The target is UDP-N-acetylmuramoylalanine--D-glutamate ligase from Enterobacteriaceae.

Target sequence: MAYAGFNDSKATNVGSTEAALNGLQVDGTLHLLLGGDGKSADFSPLARYLNGDNVRLYCFGRDGAQLAALRPEVAEQTETMEQAMRLLAPRVQPGDMVLLSPACASLDQFKNFEQRGNEFARLAKELG

Starting minibinder sequence: SPKNRILFVNNKHGHTSSFMQQALDIAKNPDKYVDKVYEKDGIIYREYTLEDPETGEKRKVKYYEKNGIYYMEEI

In silico complex, binder last:
Amino acid sequence: MAYAGFNDSKATNVGSTEAALNGLQVDGTLHLLLGGDGKSADFSPLARYLNGDNVRLYCFGRDGAQLAALRPEVAEQTETMEQAMRLLAPRVQPGDMVLLSPACASLDQFKNFEQRGNEFARLAKELG
Amino acid sequence: SPKNRILFVNNKHGHTSSFMQQALDIAKNPDKYVDKVYEKDGIIYREYTLEDPETGEKRKVKYYEKNGIYYMEEI
């Protein structure tokens, strides 16, 4: 199997992203997309899941800076999800996972979380 | 790297690590636990039942290939 992309755009809050990350095992690198409007949420509960040698963060949107601060040495910050996807695409190797589980609401840059997920899927097909 | 073997997983519900791991296992060995195989409009679909081991929650998914890309979608 080459690599897998998971559209978890419905993860509009920290707890939903924790559910995706808790117990997750990835053979290669986890390329995790985080971003949007966190509505003043505390993102620190995510940090415990991001300590592995095989994690890269791609942080976008209104609260992208706060999300990148969870682990700055492995984080890239961009304005948009598209820019984040274009950064990660040439880095993806067989066995990697690309996960959109943004921990944030989507309305800063999208009509709804469905549109954010559809755009992720479109970009992954284009760039993959 | 083989760039034409991509799996996209969409669900009506949010993901958990257990559902994502089950999706990856299916992609590695798609014939092992298949519930149903059928063909529609020239595409072969496989259906599976995923289960959250902690809650007992079940999801039915279909798995198919189109133009070199593999899809898994909740039904």
């Amino acid at each position: 199997m080459a690599y897998a992309g998971f559209n978890d755009s419905k993860a509009t809050n920290v707890g939903s992203t924790e559910a995706a990350l808790n117990g997750l095992q990835v053979d290669g690198t986890l390329h995790l997309l985080l971003g949007g409007d966190g509505k003043s949420a505390d993102f620190s509960p995510l940090a415990r899941y991001l300590n592995g040698d095989n994690v890269r963060l791609y942080c976008f949107g209104r609260d992208g800076a706060q999300l990148a601060a969870l682990r700055p040495e492995v984080a890239e910050q961009t304005e948009t999800m598209e820019q984040a996807m274009r950064l990660l695409a040439p880095r993806v190797q067989p066995g990697d996972m690309v996960l959109l589980s943004p921990a944030c609401a989507s309305l800063d840059q999208f009509k709804n979380f469905e549109q954010r997920g559809n755009e992720f899927a479109r970009l992954a097909k284009e760039l993959g | 790297s083989p760039k034409n073997r991509i799996l996209f997983v969409n669900n009506k519900h949010g993901h958990t690590s257990s559902f994502m791991q089950q999706a990856l296992d299916i992609a590695k060995n798609p014939d092992k636990y298949v519930d149903k195989v059928y063909e529609k409009d020239g595409i072969i679909y496989r259906e599976y039942t995923l289960e959250d081991p902690e809650t007992g929650e079940k999801r039915k998914v279909k798995y198919y290939e189109k133009n070199g890309i593999y899809y898994m979608e909740e039904i």

All structures and binding outcomes here are computational predictions, and none has been measured.

The first step combines Phe8Asn, Tyr63Asn and Tyr71Trp in the starting binder, our initial template. Phe8, in the first strand, rests against the target's Gly5, Ala124 and Lys125, while Tyr71 grazes Lys125 and Tyr63 has no stable contact. The variant looks like a far worse binder in the prediction. Trp71 leans on Lys125, but Asn8 only brushes the target's Gly5 and Asn7, and Asn63 stays clear. Lost packing at position 8 may contribute, though the mutations cannot be judged separately.

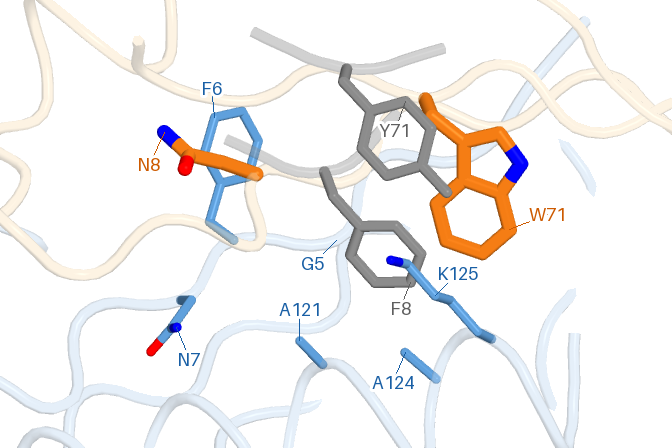
Phe8Asn and Tyr71Trp near the target's Gly5, Ala124 and Lys125, with old side chains gray, new ones orange and target residues blue. Throughout, dashed lines are the polar contacts of just the one model drawn; the text goes by what most predictions agree on, which may be fewer bonds.

Next come His15Phe, Ser17Ala and Gln21Asn. The binder's loop residue His15 lies on the target's Phe6 and Asp8 and hydrogen-bonds to Asn7 and Asp8. In the binder's first helix, Ser17 bonds to the target's Ala19 and Asn22, and Gln21 to Gln25. Swapped into the template, these mutations boost predicted binding, and all are carried forward. Phe15 covers the target's Phe6, Asn7 and Asp8, Ala17 gives up the Asn22 bond, and Asn21 bonds to the backbones of both Gly23 and Gln25. A more hydrophobic ring and a shorter, well-placed amide could each help, but the credit belongs to the set.

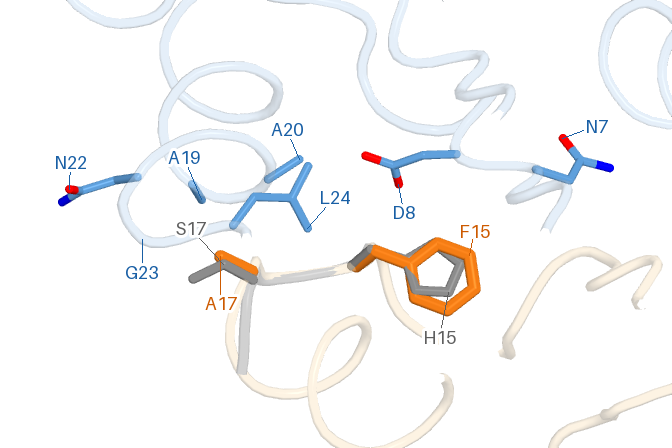
His15Phe and Ser17Ala with the target's Asn7, Asp8, Ala19 and Asn22.

The third step makes Asn4Asp, Val9Thr and Asn21Glu. Binder Asn4 shares a backbone bond with the target's Ala2, Val9 grazes Asn7, and Asn21 holds Gly23 and Gln25. If these mutations are made, binding is likely to be much poorer, so the template stays. Asp4 loses its bond, Thr9 remains peripheral, and Glu21 has no lasting contact. Unlike an amide, a carboxylate cannot donate a hydrogen bond to a backbone carbonyl, which may explain part of the loss.

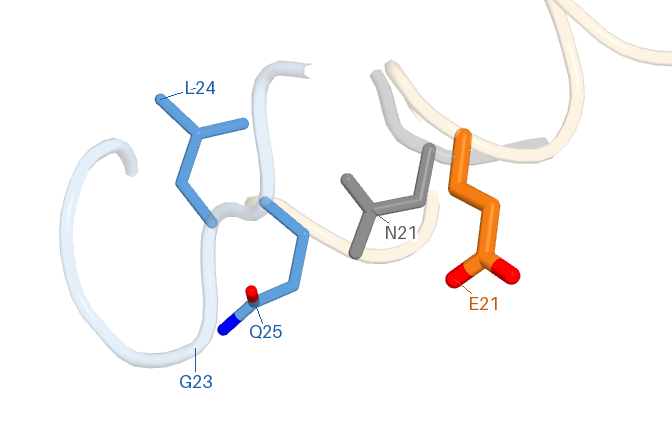
Asn21Glu beside the target's Gly23, Leu24 and Gln25.

Phe15Tyr, Thr16Ala and Asn21Ser follow. Binder Phe15 covers the target's Phe6, Asn7 and Asp8, Thr16 skims Ala19 and Ala20, and Asn21 bonds to Gly23 and Gln25. After these mutations, the binder is expected to show a large loss in affinity, and they are dropped. Ala16 sits much as threonine did, but Tyr15 no longer packs against the target's Phe6 and Ser21 disengages. Serine may be too short to stand in for the amide, although its share is unknown.

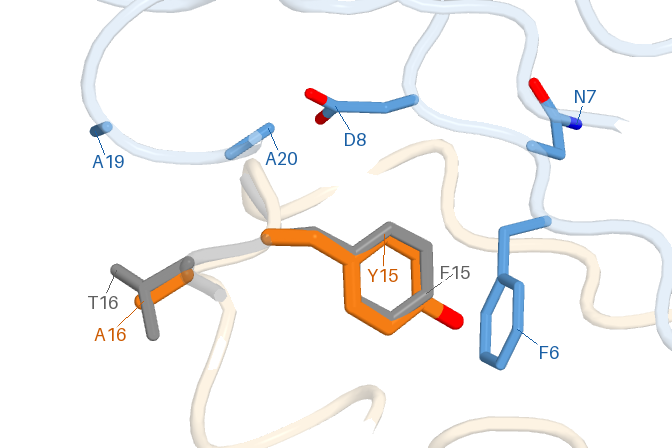
Phe15Tyr and Thr16Ala near the target's Phe6, Asp8, Ala19 and Ala20.

Lys3Ile alters a loop residue near the binder's N-terminus that has no regular contact with the target. With it in place, predicted binding is about the same as for the template, which is retained. Ile3 merely brushes the target's Ala2, probably burying too little surface to matter.

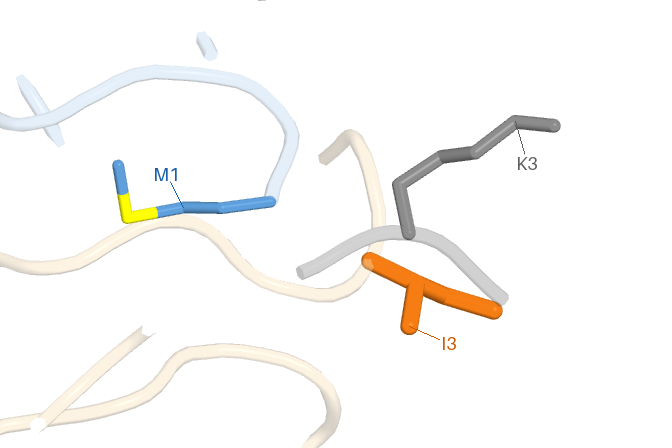
Lys3Ile near the target's Met1.

Phe8Ala removes a ring from the binder's first strand. In the current template, Phe8 pairs through its backbone with the target's Gly5 and Asn7 and lies against Phe6. When the mutation is applied, binding should persist essentially unchanged, and it is not adopted. Ala8 keeps all these contacts, suggesting that in this arrangement the backbone does most of the work.

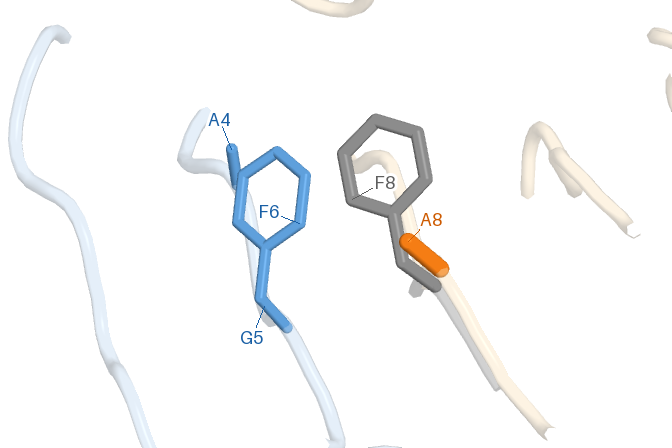
Phe8Ala alongside the target's Ala4, Gly5 and Phe6.

Met20Val changes a binder helix residue that nestles among the target's Phe6, Ala20, Leu24 and Leu99. The variant is predicted to be a worse binder and is set aside. Val20 still meets the target's Phe6 and Leu24 and picks up Met97, but loses Ala20 and Leu99. This hydrophobic patch seems to suit methionine's flexible reach, and valine is also less at home in a helix.

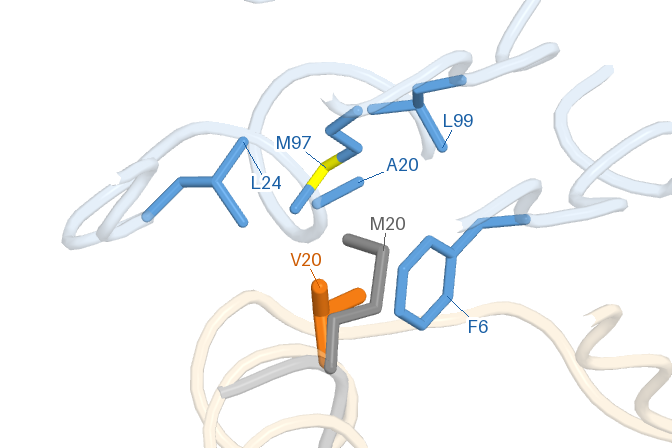
Met20Val among the target's Phe6, Ala20, Leu24, Met97 and Leu99.

The next step combines Lys3Glu, His13Met and Phe15Tyr in the binder's loops. Lys3 is free of the target, His13 grazes its Lys10, and Phe15 covers its Phe6, Asn7 and Asp8. Introduced into the template, the mutations impair predicted binding and are discarded. Glu3 stays clear, Met13 lightly touches the target's Asp8 and Lys10, and Tyr15 preserves the ring's contacts, so the contacts do not explain the loss. Tyr15 has now appeared in two weaker variants, though never alone.

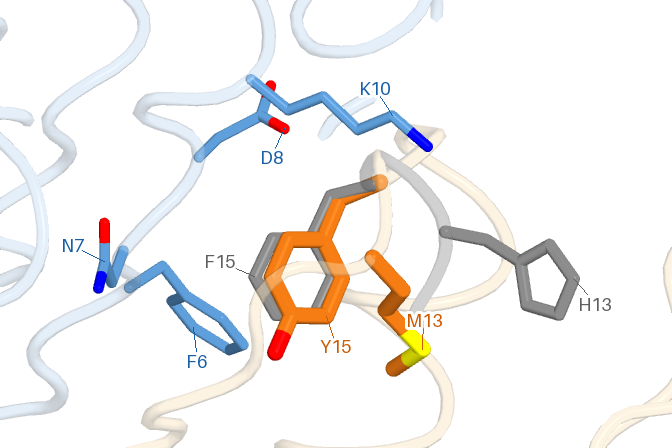
Phe15Tyr and His13Met with the target's Phe6, Asn7, Asp8 and Lys10.

Gly14Pro replaces a flexible binder loop residue that only skims the target's Asp8 and Lys10. If it is made, binding is likely to be better, and the variant becomes the template. Pro14 packs against the target's Lys10, and elsewhere binder Arg5 gains a backbone bond to Ala2 and Tyr71 settles on Lys125, though some other packing is lost. Proline restricts backbone motion, so it may steady the loop next to Phe15 as well as adding contact surface.

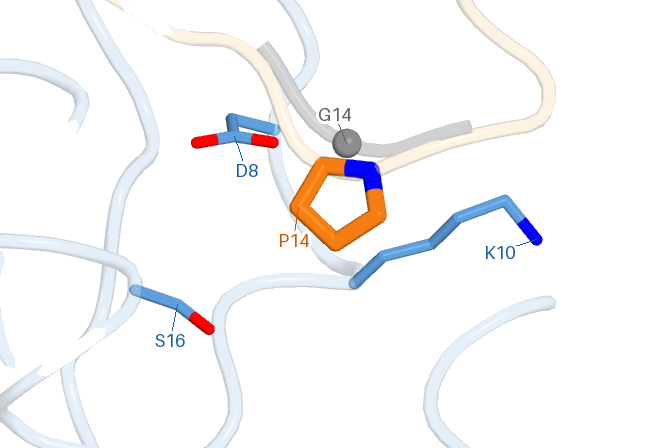
Gly14Pro near the target's Asp8, Lys10 and Ser16.

Leu7Glu puts a charge in the binder's first strand. Here Leu7 rests on the target's Met1 and Ala4 and pairs with the backbones of Tyr3 and Gly5, a pairing offset by one residue from the previous template's. After the mutation, the binder is expected to lose affinity, so leucine stays. Glu7 hardly reaches the target's Gly5, and binder Arg5 and Asn10 lose hydrogen bonds too. A charge in this nonpolar setting plausibly unsettles the whole strand.

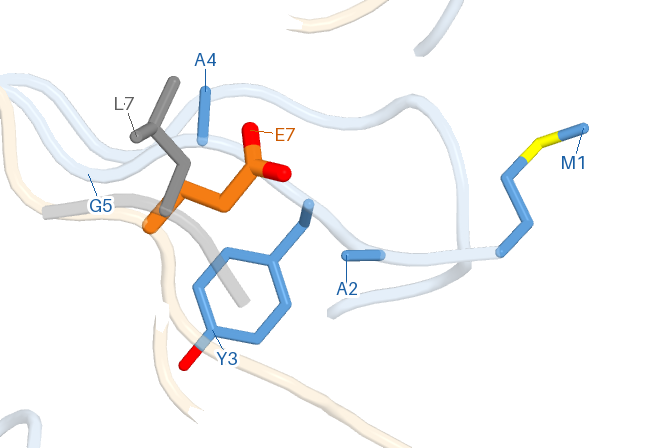
Leu7Glu along the target's Met1 to Gly5.

Lys3His, Leu7Ala and Asn21Val are then tried together. Binder Lys3 has no steady partner, Leu7 pairs with the target's Tyr3 and Gly5, and Asn21 bonds to Gly23 and Gln25. With these in place, predicted binding is far weaker, and the template stands. No reliable bound arrangement emerges, so new contacts cannot be described. Trimming the strand's leucine while removing the helix's amide may weaken two attachment points at once.

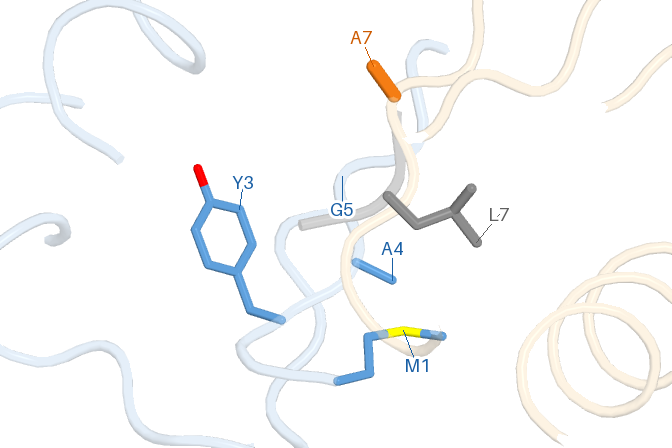
Leu7Ala, with the variant laid onto the template's pose, near the target's Met1, Tyr3, Ala4 and Gly5.

Val9Ile enlarges the residue just past the binder's first strand, which in this template pairs with the target's Gly5 and Asn7 and touches Phe6. When it is applied, binding should strengthen, and the mutation joins the template. Ile9 itself only grazes the target's Asn7 and Ala121, but the modelled strand slides by one residue. Binder Ile6 now pairs with the target's Tyr3 and Gly5, Phe8 takes over Gly5 and Asn7, and Arg5 reaches Lys125 and Gly128. The benefit may therefore come from how the strand is seated.

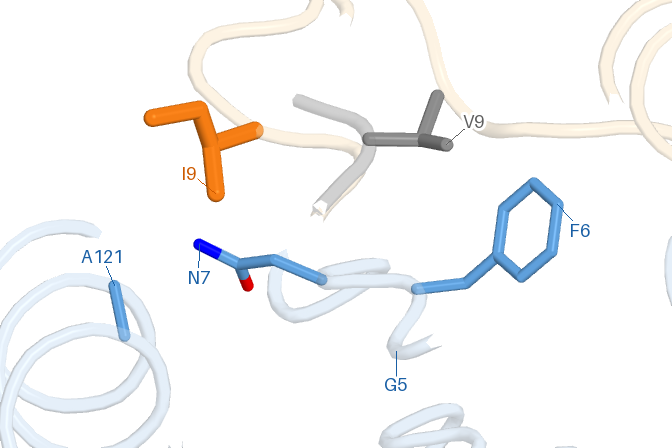
Val9Ile with the target's Gly5, Phe6, Asn7 and Ala121.

Ala17Gln lengthens a binder helix residue that shares a backbone bond with the target's Ala19 and sits against Gly23 and Leu24. The variant looks like a much worse binder in the prediction and is dropped. Gln17 keeps those contacts and adds the target's Asn22, but binder Asn21, a turn along the helix, loses its hold on Gly23 and Gln25. The larger side chain probably props the helix away from the surface, so an added contact comes at a neighbour's expense.

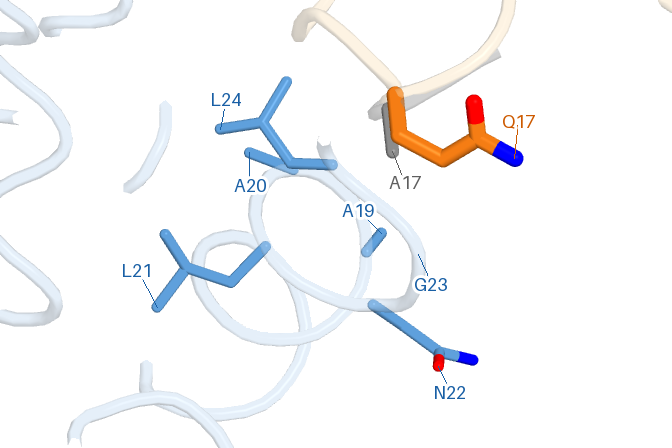
Ala17Gln beside the target's Ala19 to Leu24.

Leu7Ile moves the branch point of a binder strand residue that now lies against the target's Ala124 and Lys125. Swapped into the template, it impairs predicted binding and is not kept. Ile7 retains Lys125 but loses Ala124. Together with the glutamate result, this suggests the position needs both leucine's hydrophobicity and its shape.

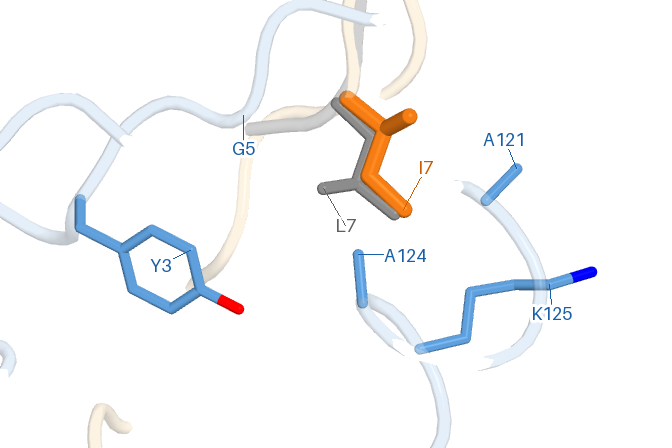
Leu7Ile near the target's Ala121, Ala124 and Lys125.

Ile6Leu makes the reverse exchange next door, where binder Ile6 pairs with the target's Tyr3 and Gly5 and rests on Ala4. If it is made, binding is likely to be comparable, and the template keeps isoleucine. Leu6 reproduces every contact, as would be expected where backbone pairing matters more than the exact branching.

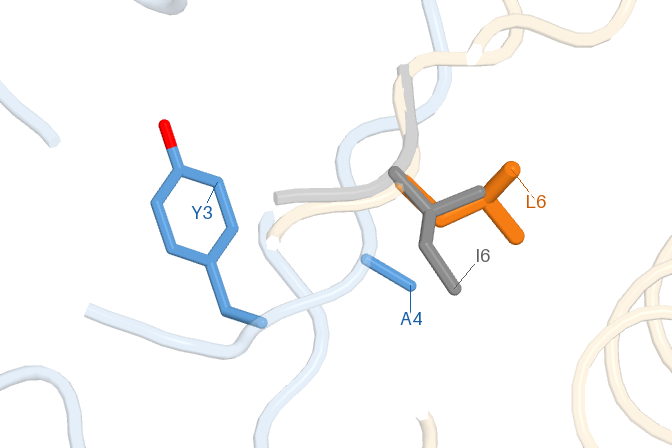
Ile6Leu with the target's Tyr3 and Ala4.

Phe15Asn puts a small polar side chain in place of the binder ring that covers the target's Phe6, Asn7 and Asp8. After this mutation, the binder is expected to show a large drop in affinity, so phenylalanine stays. Asn15 holds on to Asp8, including the backbone bond, but loses Phe6 and Asn7. This single mutation points to the ring's packing as a major contribution.

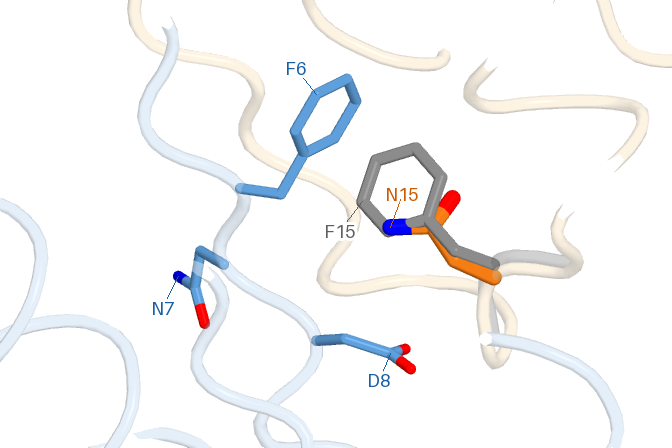
Phe15Asn with the target's Phe6, Asn7 and Asp8.

Phe8Leu changes the binder strand residue that pairs with the target's Gly5 and Asn7 and lies against Phe6. With it in place, predicted binding is weaker than for the template, which is retained. Leu8 packs on the target's Gly5 and Lys125 without those backbone bonds, while binder Ile6 loses its pairing with Tyr3 and Arg5 lets go of Lys125 and Gly128. Since alanine was tolerated in an earlier template, the likely cause is a shift of the strand more than the missing ring.

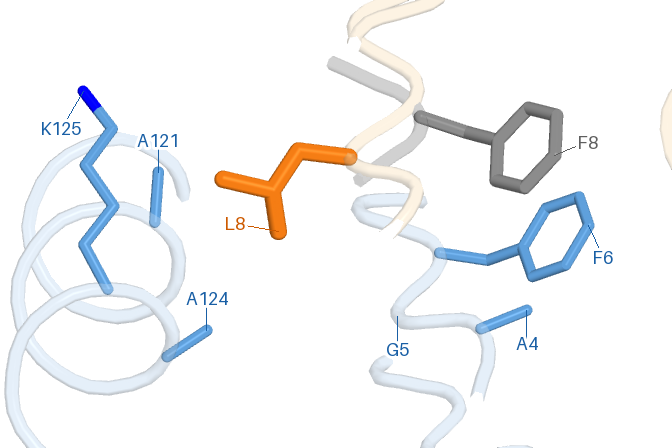
Phe8Leu near the target's Gly5, Phe6, Ala124 and Lys125.

The best design overall carries Val9Ile, Gly14Pro, His15Phe, Ser17Ala and Gln21Asn. It is predicted to bind far better than the starting binder, and its interface is modelled with confidence.

Final sequence: SPKNRILFINNKHPFTASFMNQALDIAKNPDKYVDKVYEKDGIIYREYTLEDPETGEKRKVKYYEKNGIYYMEEI

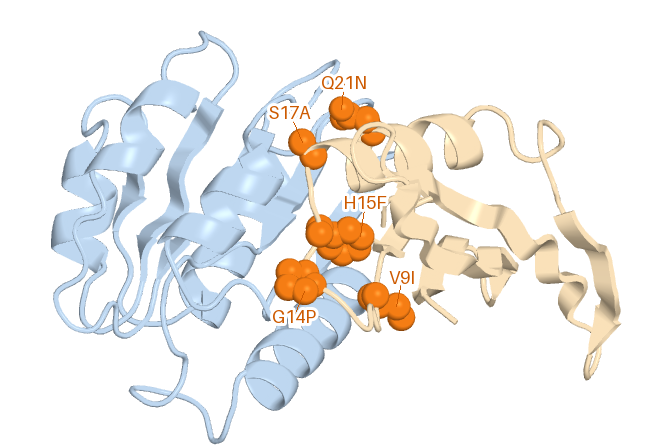
The whole final complex, with the target pale blue, the binder pale orange and the side chains that differ from the start as orange spheres.

For this target, the predictions favor a binder strand that pairs with the target's Tyr3, Gly5 and Asn7 through positions 6 and 8. Isoleucine or leucine serves at 6, and phenylalanine at 8, where alanine was also tolerated. Leucine is preferred at 7, against the target's Ala124 and Lys125, and isoleucine at 9. In the binder's loop, they favor proline at 14 against the target's Lys10 and phenylalanine at 15 over its Phe6.

In the binder's helix, they favor a small residue at 17, a long hydrophobic methionine at 20 reaching the target's Leu99, and asparagine at 21 to bond with the backbone of Gly23 and Gln25. Binder Ala23 and Leu24 also cover the target's Phe6, and Lys28 forms a salt bridge with its Asp27, though none of these was varied. The predictions argue against glutamate or isoleucine at 7, leucine at 8, a small polar residue at 15, glutamine's bulk at 17 and valine at 20. Tyrosine at 15 and replacements for Asn21 also look unpromising, although they were tested only alongside other mutations.